# Designing a minibinder against a Thioalkalivibrio globin

The target is a globin from the bacterium Thioalkalivibrio. The site is a largely hydrophobic helical surface bordered by loops and flanked by arginines. All structures and binding effects here come from modeling, and none has been tested experimentally.

Target sequence: MKRTLQPLCDKIGHERIKAVIHAFYGKLRSDAQLGHFFAHIEDFSSHEARISDFWYTAMGGRLEHPPQVDMVGKHFPLGIQDADIDRWLEHFRATTAEHLEPGLAEQWVFMAEGIAGRLRQIVVHHQLR

Starting binder, a 70-residue minibinder: SDLTLAEYEEFYLNKLLTDARAQELFRQFVEEEGGEEYADLLIGQVGALPLEEFVEVMRRFVRFYRERAQ

Predicted starting complex, target first:
């Protein structure tokens, strides 16, 4: 019989996910390279809540009303480049390291790097090699 | 094969990561077809798989999904 260990969403917890996302967005908004991508957002609290719920479900969590996030459509018109995604990941690594045990931070970062890699191929490059 | 890599990536990013029905079917898929290799695979981890494994997992999941999501 196979046993499922406690999923990552429960090891970190929904409240710590919210805290990390809030701190992360603080870094993004104040970054000279990335800040302009967020100028159109008027309700950051609502946006952060959707992103936090997104990560919760990505980590094995279940929500009655899952977030509606258009990963490709929201990013494609903004002109995001490889360097922007690299900078985004730098902040993500820093923020998770500041808030979480190293093992948990590593697991979340690995997940984020994978999703970013898939998004980079569609949004930045538009082609496969 | 059924879809291109870009089509599997779009399905992952805009369907599996964001749709409750697709997420529930993915949990069923890993339980029923994941075997030992993918039994604990979280939805968010799929994008981090090596490319060949990503394509294979997504190919099998899209087939599973299409059969049940009508």
């Amino acid at each position: 019989m196979k046993r499922t260990l406690q999923p990552l969403c429960d090891k970190i917890g929904h409240e710590r996910i919210k805290a990390v996302i809030h701190a992360f967005y603080g870094k993004l908004r104040s970054d000279a390279q990335l800040g302009h991508f967020f100028a159109h957002i008027e309700d950051f609290s609502s946006h952060e809540a959707r992103i936090s719920d997104f990560w919760y479900t990505a980590m094995g969590g279940r929500l009655e009303h899952p977030p509606q996030v258009d990963m490709v459509g929201k990013h494609f018109p903004l002109g995001i480049q490889d360097a922007d995604i690299d900078r985004w990941l730098e902040h993500f690594r820093a923020t998770t390291a500041e808030h979480l045990e190293p093992g948990l931070a590593e697991q979340w970062v690995f997940m984020a790097e994978g999703i970013a890699g898939r998004l980079r191929q569609i949004v930045v490059h538009h082609q496969l090699r | 094969s059924d879809l291109t890599l870009a089509e599997y990536e779009e399905f992952y990013l805009n369907k599996l990561l964001t749709d409750a029905r697709a997420q529930e079917l993915f949990r069923q898929f890993v339980e029923e077809e994941g075997g030992e290799e993918y039994a604990d695979l979280l939805i968010g981890q799929v994008g981090a798989l090596p490319l060949e494994e990503f394509v294979e997992v997504m190919r099998r999941f899209v087939r599973f999904y299409r059969e049940r999501a009508q």

Each round makes one or more swaps in the parent sequence, the best binder so far, and is compared with it.

## Binder helices 1 and 2

Round 1 combines p.Glu24Asp, p.Arg27Val and p.Gln45Met. In silico, affinity declines sharply relative to the parent sequence. In the parent's helix 2, Glu24 forms a salt bridge with target Arg62, while Arg27 lies against Arg62 and hydrogen-bonds to the target's Gly61 backbone. Binder Gln45, in helix 3, grazes target Met111. The variant has no reliable pose, and no single swap can be blamed.

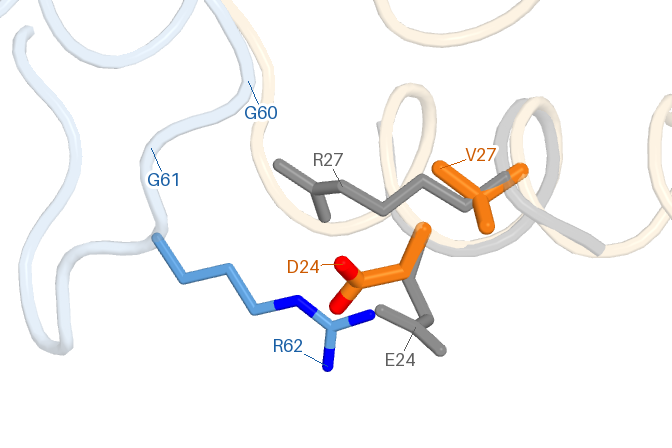
The p.Arg27Val and p.Glu24Asp swaps overlaid on the parent pose near target Gly60, Gly61 and Arg62, with old side chains gray, new ones orange and target residues blue. Throughout, dashed lines are the polar contacts of just the one model drawn; the discussion ignores those that don't recur across predictions.

Round 2 tries p.Leu17Val, which in silico should lower affinity greatly. From helix 1, leucine touches both Phe54 and Ile115 of the target. The shorter valine reaches only Phe54, probably leaving this hydrophobic patch underfilled. Binder Arg27 also slips off target Arg62.

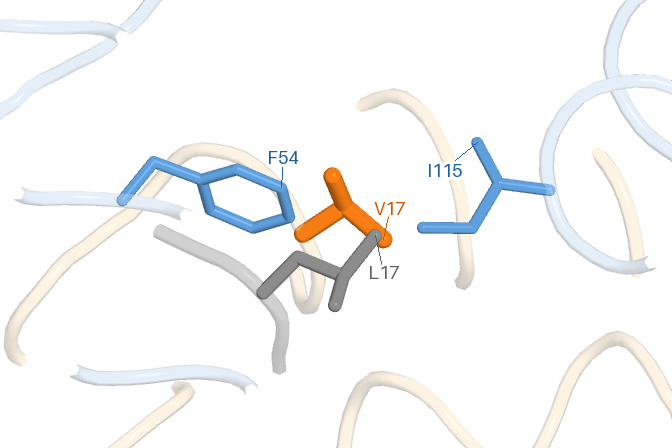
The p.Leu17Val swap with target Phe54 and Ile115.

Bearing p.Ala20Glu in round 3, the binder is predicted to bind with roughly unchanged strength. Either side chain at this helix 2 position rests on target Pro66, suggesting room for a larger, charged residue. Binder Asn14 and Thr18 lose their respective contacts with target Met71 and Val69, at no apparent net cost.

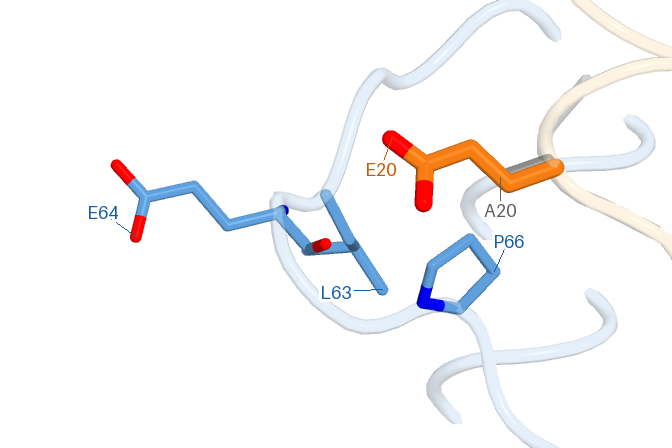
The p.Ala20Glu swap with target Leu63, Glu64 and Pro66.

Round 4 puts p.Asn14Met on the binder, and predicted binding is about flat. Methionine keeps helix 1 against target Val72 but cannot make asparagine's hydrogen bond to the target's Met71 backbone. Binder Glu9 gains contact with target Gln121. The hydrogen bond seems dispensable, and the parent stays unchanged.

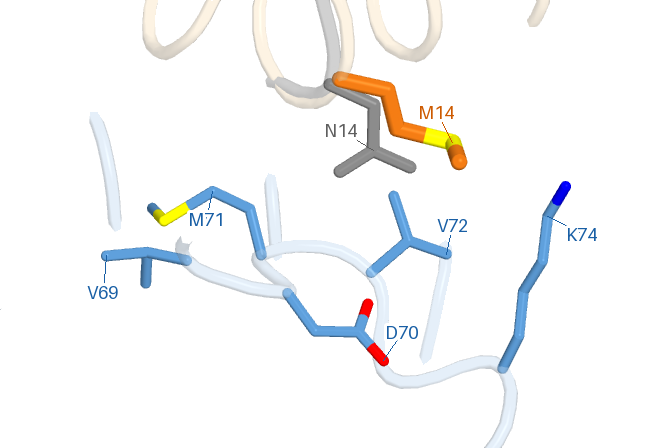
The p.Asn14Met swap with target Val69, Asp70, Met71, Val72 and Lys74.

## Around target Arg118

Round 5 joins p.Glu9His, p.Leu13Lys and p.Ile43Val. The modeled complex is far less tightly bound than the parent's. In the parent's helix 1, Glu9 pairs with target Arg118, and Leu13 nestles among target Met71, Val72, Arg118 and Leu119. Binder Ile43, in helix 3, only brushes target Ala58. Burying lysine beside an arginine is a plausible cause, but the swaps are not separated and no dependable pose emerges.

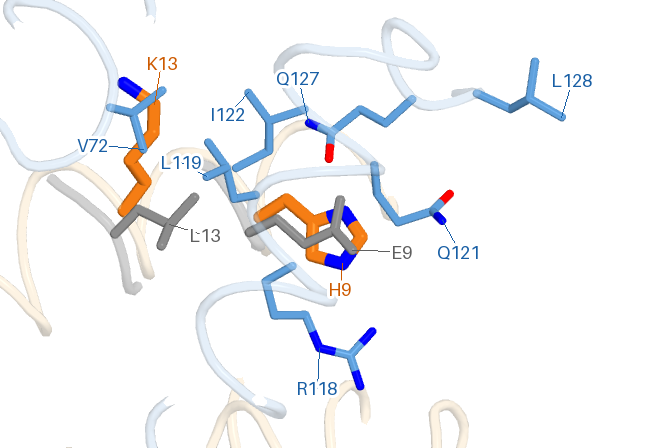
The p.Leu13Lys and p.Glu9His swaps with target Val72, Arg118, Leu119, Gln121, Ile122, Gln127 and Leu128.

Round 6 makes p.Ala48Ile, and computed affinity falls steeply. Alanine in helix 3 sits on target Phe110, and isoleucine also reaches target Met111. Meanwhile, the backbone hydrogen bond to target Arg118 moves from binder Gly47 to Leu49. The added bulk may displace the helix, so more contact need not mean a better fit.

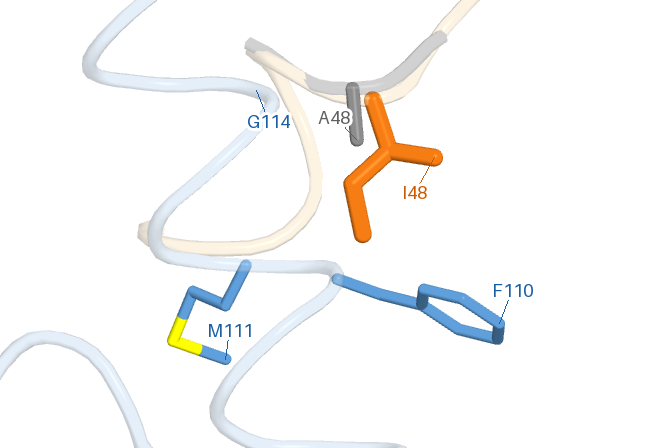
The p.Ala48Ile swap with target Phe110, Met111 and Gly114.

In round 7, p.Glu9Thr should leave affinity about the same in silico. Threonine gives up the salt bridge to target Arg118 but still touches that residue and target Ile122. The charge pair appears optional at this helix 1 position.

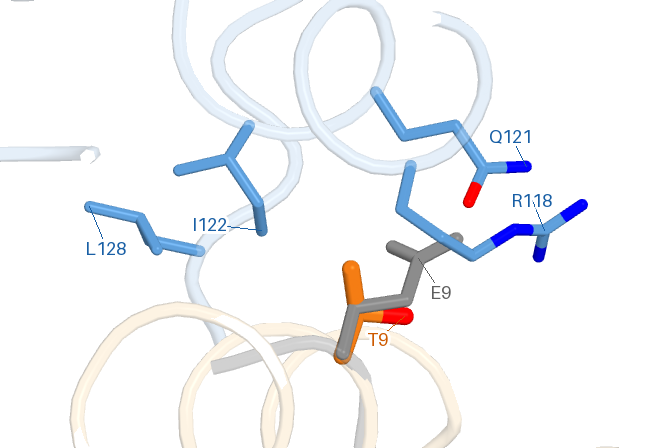
The p.Glu9Thr swap with target Arg118, Gln121, Ile122 and Leu128.

With p.Gly47Asp in round 8, the binder is expected to bind much less strongly. The parent's glycine, in helix 3, hydrogen-bonds through its backbone to target Arg118. An acid near an arginine sounds attractive, yet the variant cannot be placed with confidence. This close approach may leave no room for a side chain.

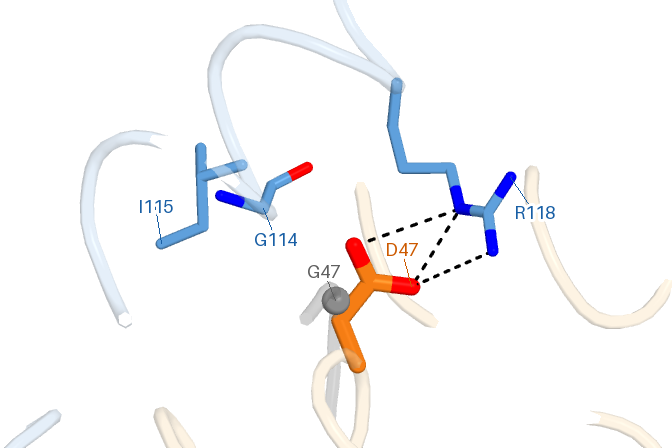
The p.Gly47Asp swap with target Gly114, Ile115 and Arg118.

## Around target Phe54 and Ala58

Round 9 brings p.Leu5Gln, p.Leu17Val and p.Gln45Glu, and predicted binding is down against the parent. In helix 1, position 5 loses its faint touch on target Arg118, and Val17 again misses target Ile115. In helix 3, Glu45 settles against target Met111. The decline is milder than with p.Leu17Val alone, but neither companion swap can be credited individually.

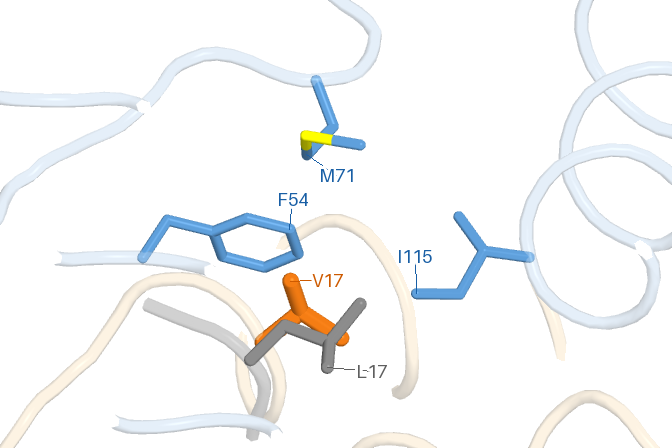
The p.Leu17Val swap with target Phe54, Met71 and Ile115.

Round 10 tries p.Leu17Trp, and the modeled complex holds less tightly than the parent's. Tryptophan keeps target Phe54 and reaches Ala58 but loses Ile115, while binder Asn14 loses its hydrogen bond to target Met71. Both smaller and larger replacements give up target Ile115, suggesting that leucine's shape matters more than hydrophobicity alone.

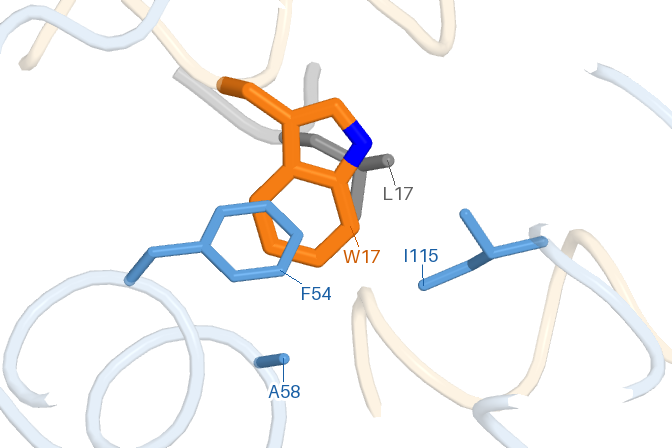
The p.Leu17Trp swap with target Phe54, Ala58 and Ile115.

Round 11 makes p.Gly44Met, and in silico affinity drops far below the parent's. Glycine in helix 3 forms a backbone-to-backbone hydrogen bond with target Ala58. The variant yields no trustworthy pose, probably because a long side chain keeps the two backbones apart.

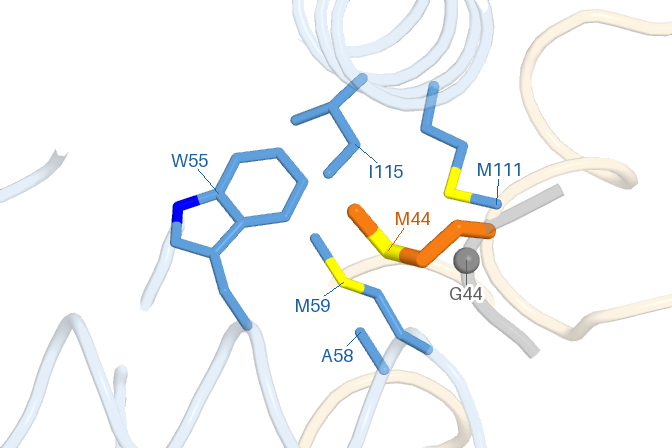
The p.Gly44Met swap with target Trp55, Ala58, Met59, Met111 and Ile115.

In round 12, p.Ile43Pro should raise affinity in silico. Isoleucine only skims target Ala58, whereas proline sits against it. Binder Gln23 gains contact with target Thr57, and binder Arg27 now hydrogen-bonds to the target's Gly60 backbone. Proline suits the start of a helix, and may steady helix 3 just ahead of binder Gly44. This variant becomes the parent sequence.

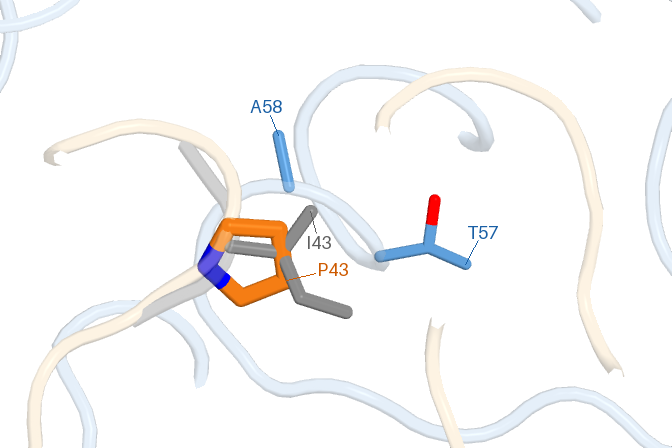
The p.Ile43Pro swap with target Thr57 and Ala58.

## The target helix from Phe110 to Ile122

Carrying p.Ala48Pro in round 13, the binder is predicted to bind less strongly. Proline keeps alanine's contact with target Phe110 and adds target Gly114, but binder Arg27 loses its bond to target Gly60. Farther into helix 3, proline may distort the backbone. Like isoleucine, it may also crowd a space suited to alanine.

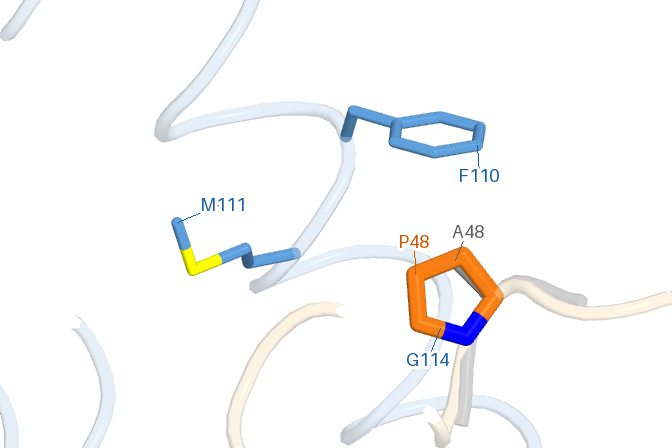
The p.Ala48Pro swap with target Phe110, Met111 and Gly114.

Round 14 places p.Glu9Lys, p.Glu10Gln and p.Tyr12Phe on the binder, and computed binding is sharply down. In the parent's helix 1, Glu9 pairs with target Arg118, Glu10 grazes target Ile122, and Tyr12 lies on target Ile115 and Arg118. Since threonine is tolerated at position 9, repulsion between lysine and target Arg118 is likelier than the lost salt bridge to matter. With combined swaps and no reliable pose, the cause remains uncertain.

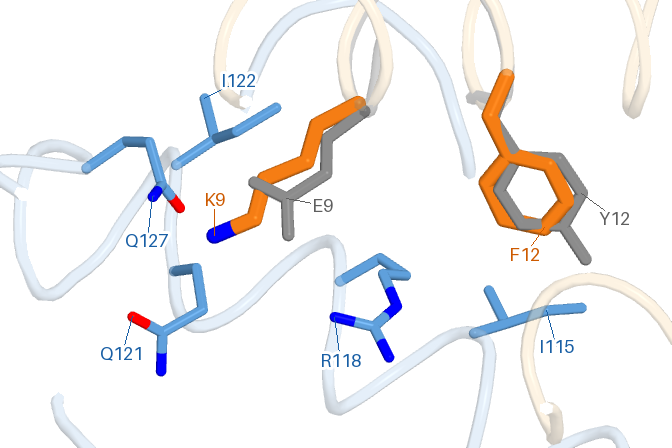
The p.Glu9Lys and p.Tyr12Phe swaps overlaid on the parent pose near target Ile115, Arg118, Gln121, Ile122 and Gln127.

Round 15 makes p.Phe54Tyr in the binder, and the modeled complex binds about as tightly as the parent's. Either ring, projecting from helix 4, leans on target Arg118. The added hydroxyl finds no evident partner, and the parent keeps phenylalanine.

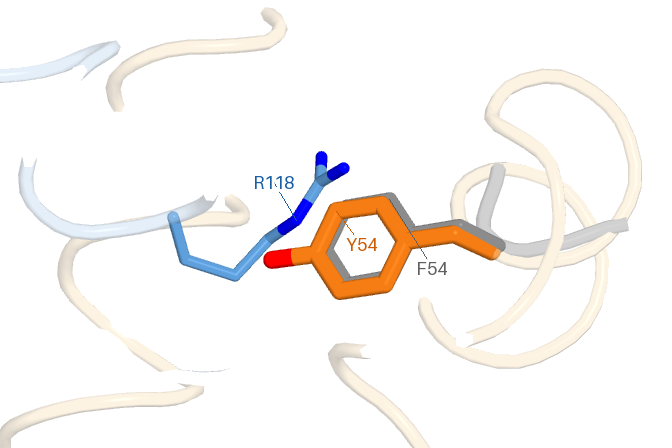
The binder's p.Phe54Tyr swap with target Arg118.

## Binder helix 2 and target Arg62

Round 16 tries p.Glu24Gln, and in silico affinity is on par with the parent's. Neutral glutamine loses the salt bridge to target Arg62 and makes no lasting target contact. Binder Arg27 also releases target Gly60. Such polar links may add little because water competes for them.

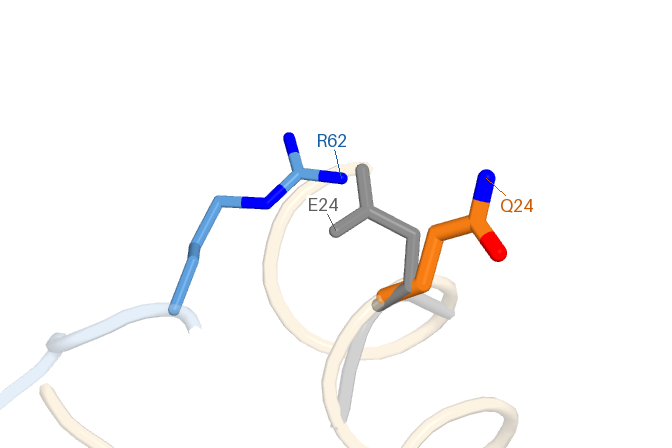
The p.Glu24Gln swap with target Arg62.

Round 17 combines p.Ala20Gly, p.Arg27Tyr and p.Val30Leu, which together should raise affinity in silico. Tyrosine gives up arginine's hydrogen bond to target Gly60 but still lies against target Arg62, without the repulsion of like charges. Binder Gly20 only skims target Pro66, and position 30 has no stable target contact before or after.

Elsewhere, binder Ala39 meets target Met1, and binder Asp40 hydrogen-bonds to target Arg3 and Thr4. Binder Gln23 leaves target Thr57, and the binder's Glu24 salt bridge disappears. Charge relief and the new loop contacts may both help, but no swap is isolated. All three are carried forward.

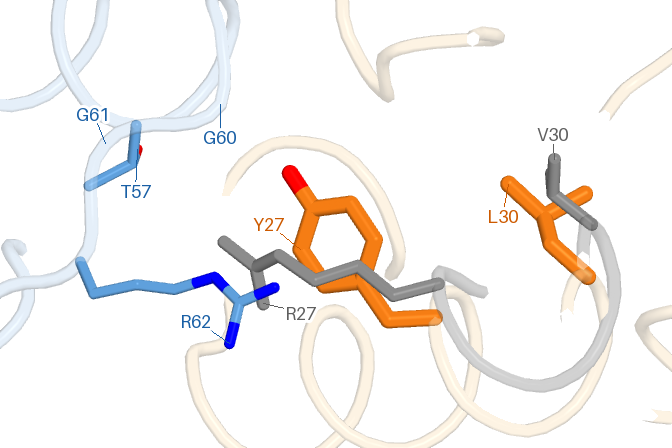
The p.Arg27Tyr and p.Val30Leu swaps with target Thr57, Gly60, Gly61 and Arg62.

## The whole interface

The best design carries p.Ala20Gly, p.Arg27Tyr, p.Val30Leu and p.Ile43Pro. It is predicted to bind far better than the starting binder, with a confidently modeled interface.

Final sequence: SDLTLAEYEEFYLNKLLTDGRAQELFYQFLEEEGGEEYADLLPGQVGALPLEEFVEVMRRFVRFYRERAQ

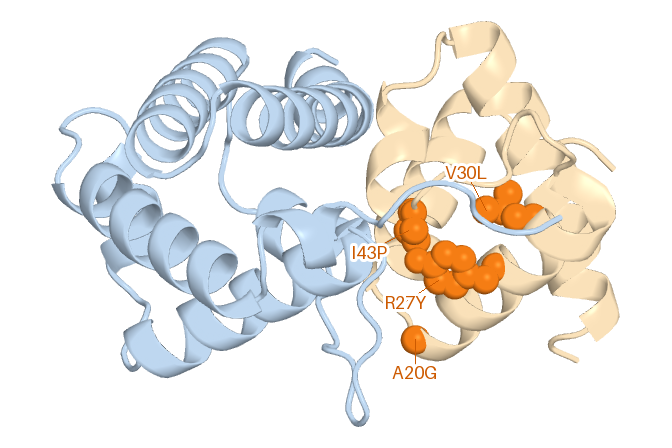
The whole final complex, with the target pale blue, the binder pale orange and side chains that differ from the start as orange spheres.

## What this target wants

The predictions favor a well-fitted hydrophobic face on binder helix 1, with Leu17 spanning target Phe54 and Ile115. Binder Tyr12 and Leu13 complete that face, though neither is changed alone. Helix 3 needs to lie close, with Pro43 on target Ala58, glycines at 44 and 47 for backbone hydrogen bonds, and a small Ala48 on target Phe110.

At the edges, the best model sets binder Tyr27 against target Arg62 and the binder's Phe54 ring against target Arg118, while binder Asp40 engages the target's N-terminal loop. The salt bridges from binder positions 9 and 24 each appear expendable.

The predictions disfavor resizing binder Leu17, adding side chains at 44 or 47, and enlarging Ala48. Less certainly, because the evidence comes from combined swaps, they argue against positive charges facing target Arg62 or Arg118.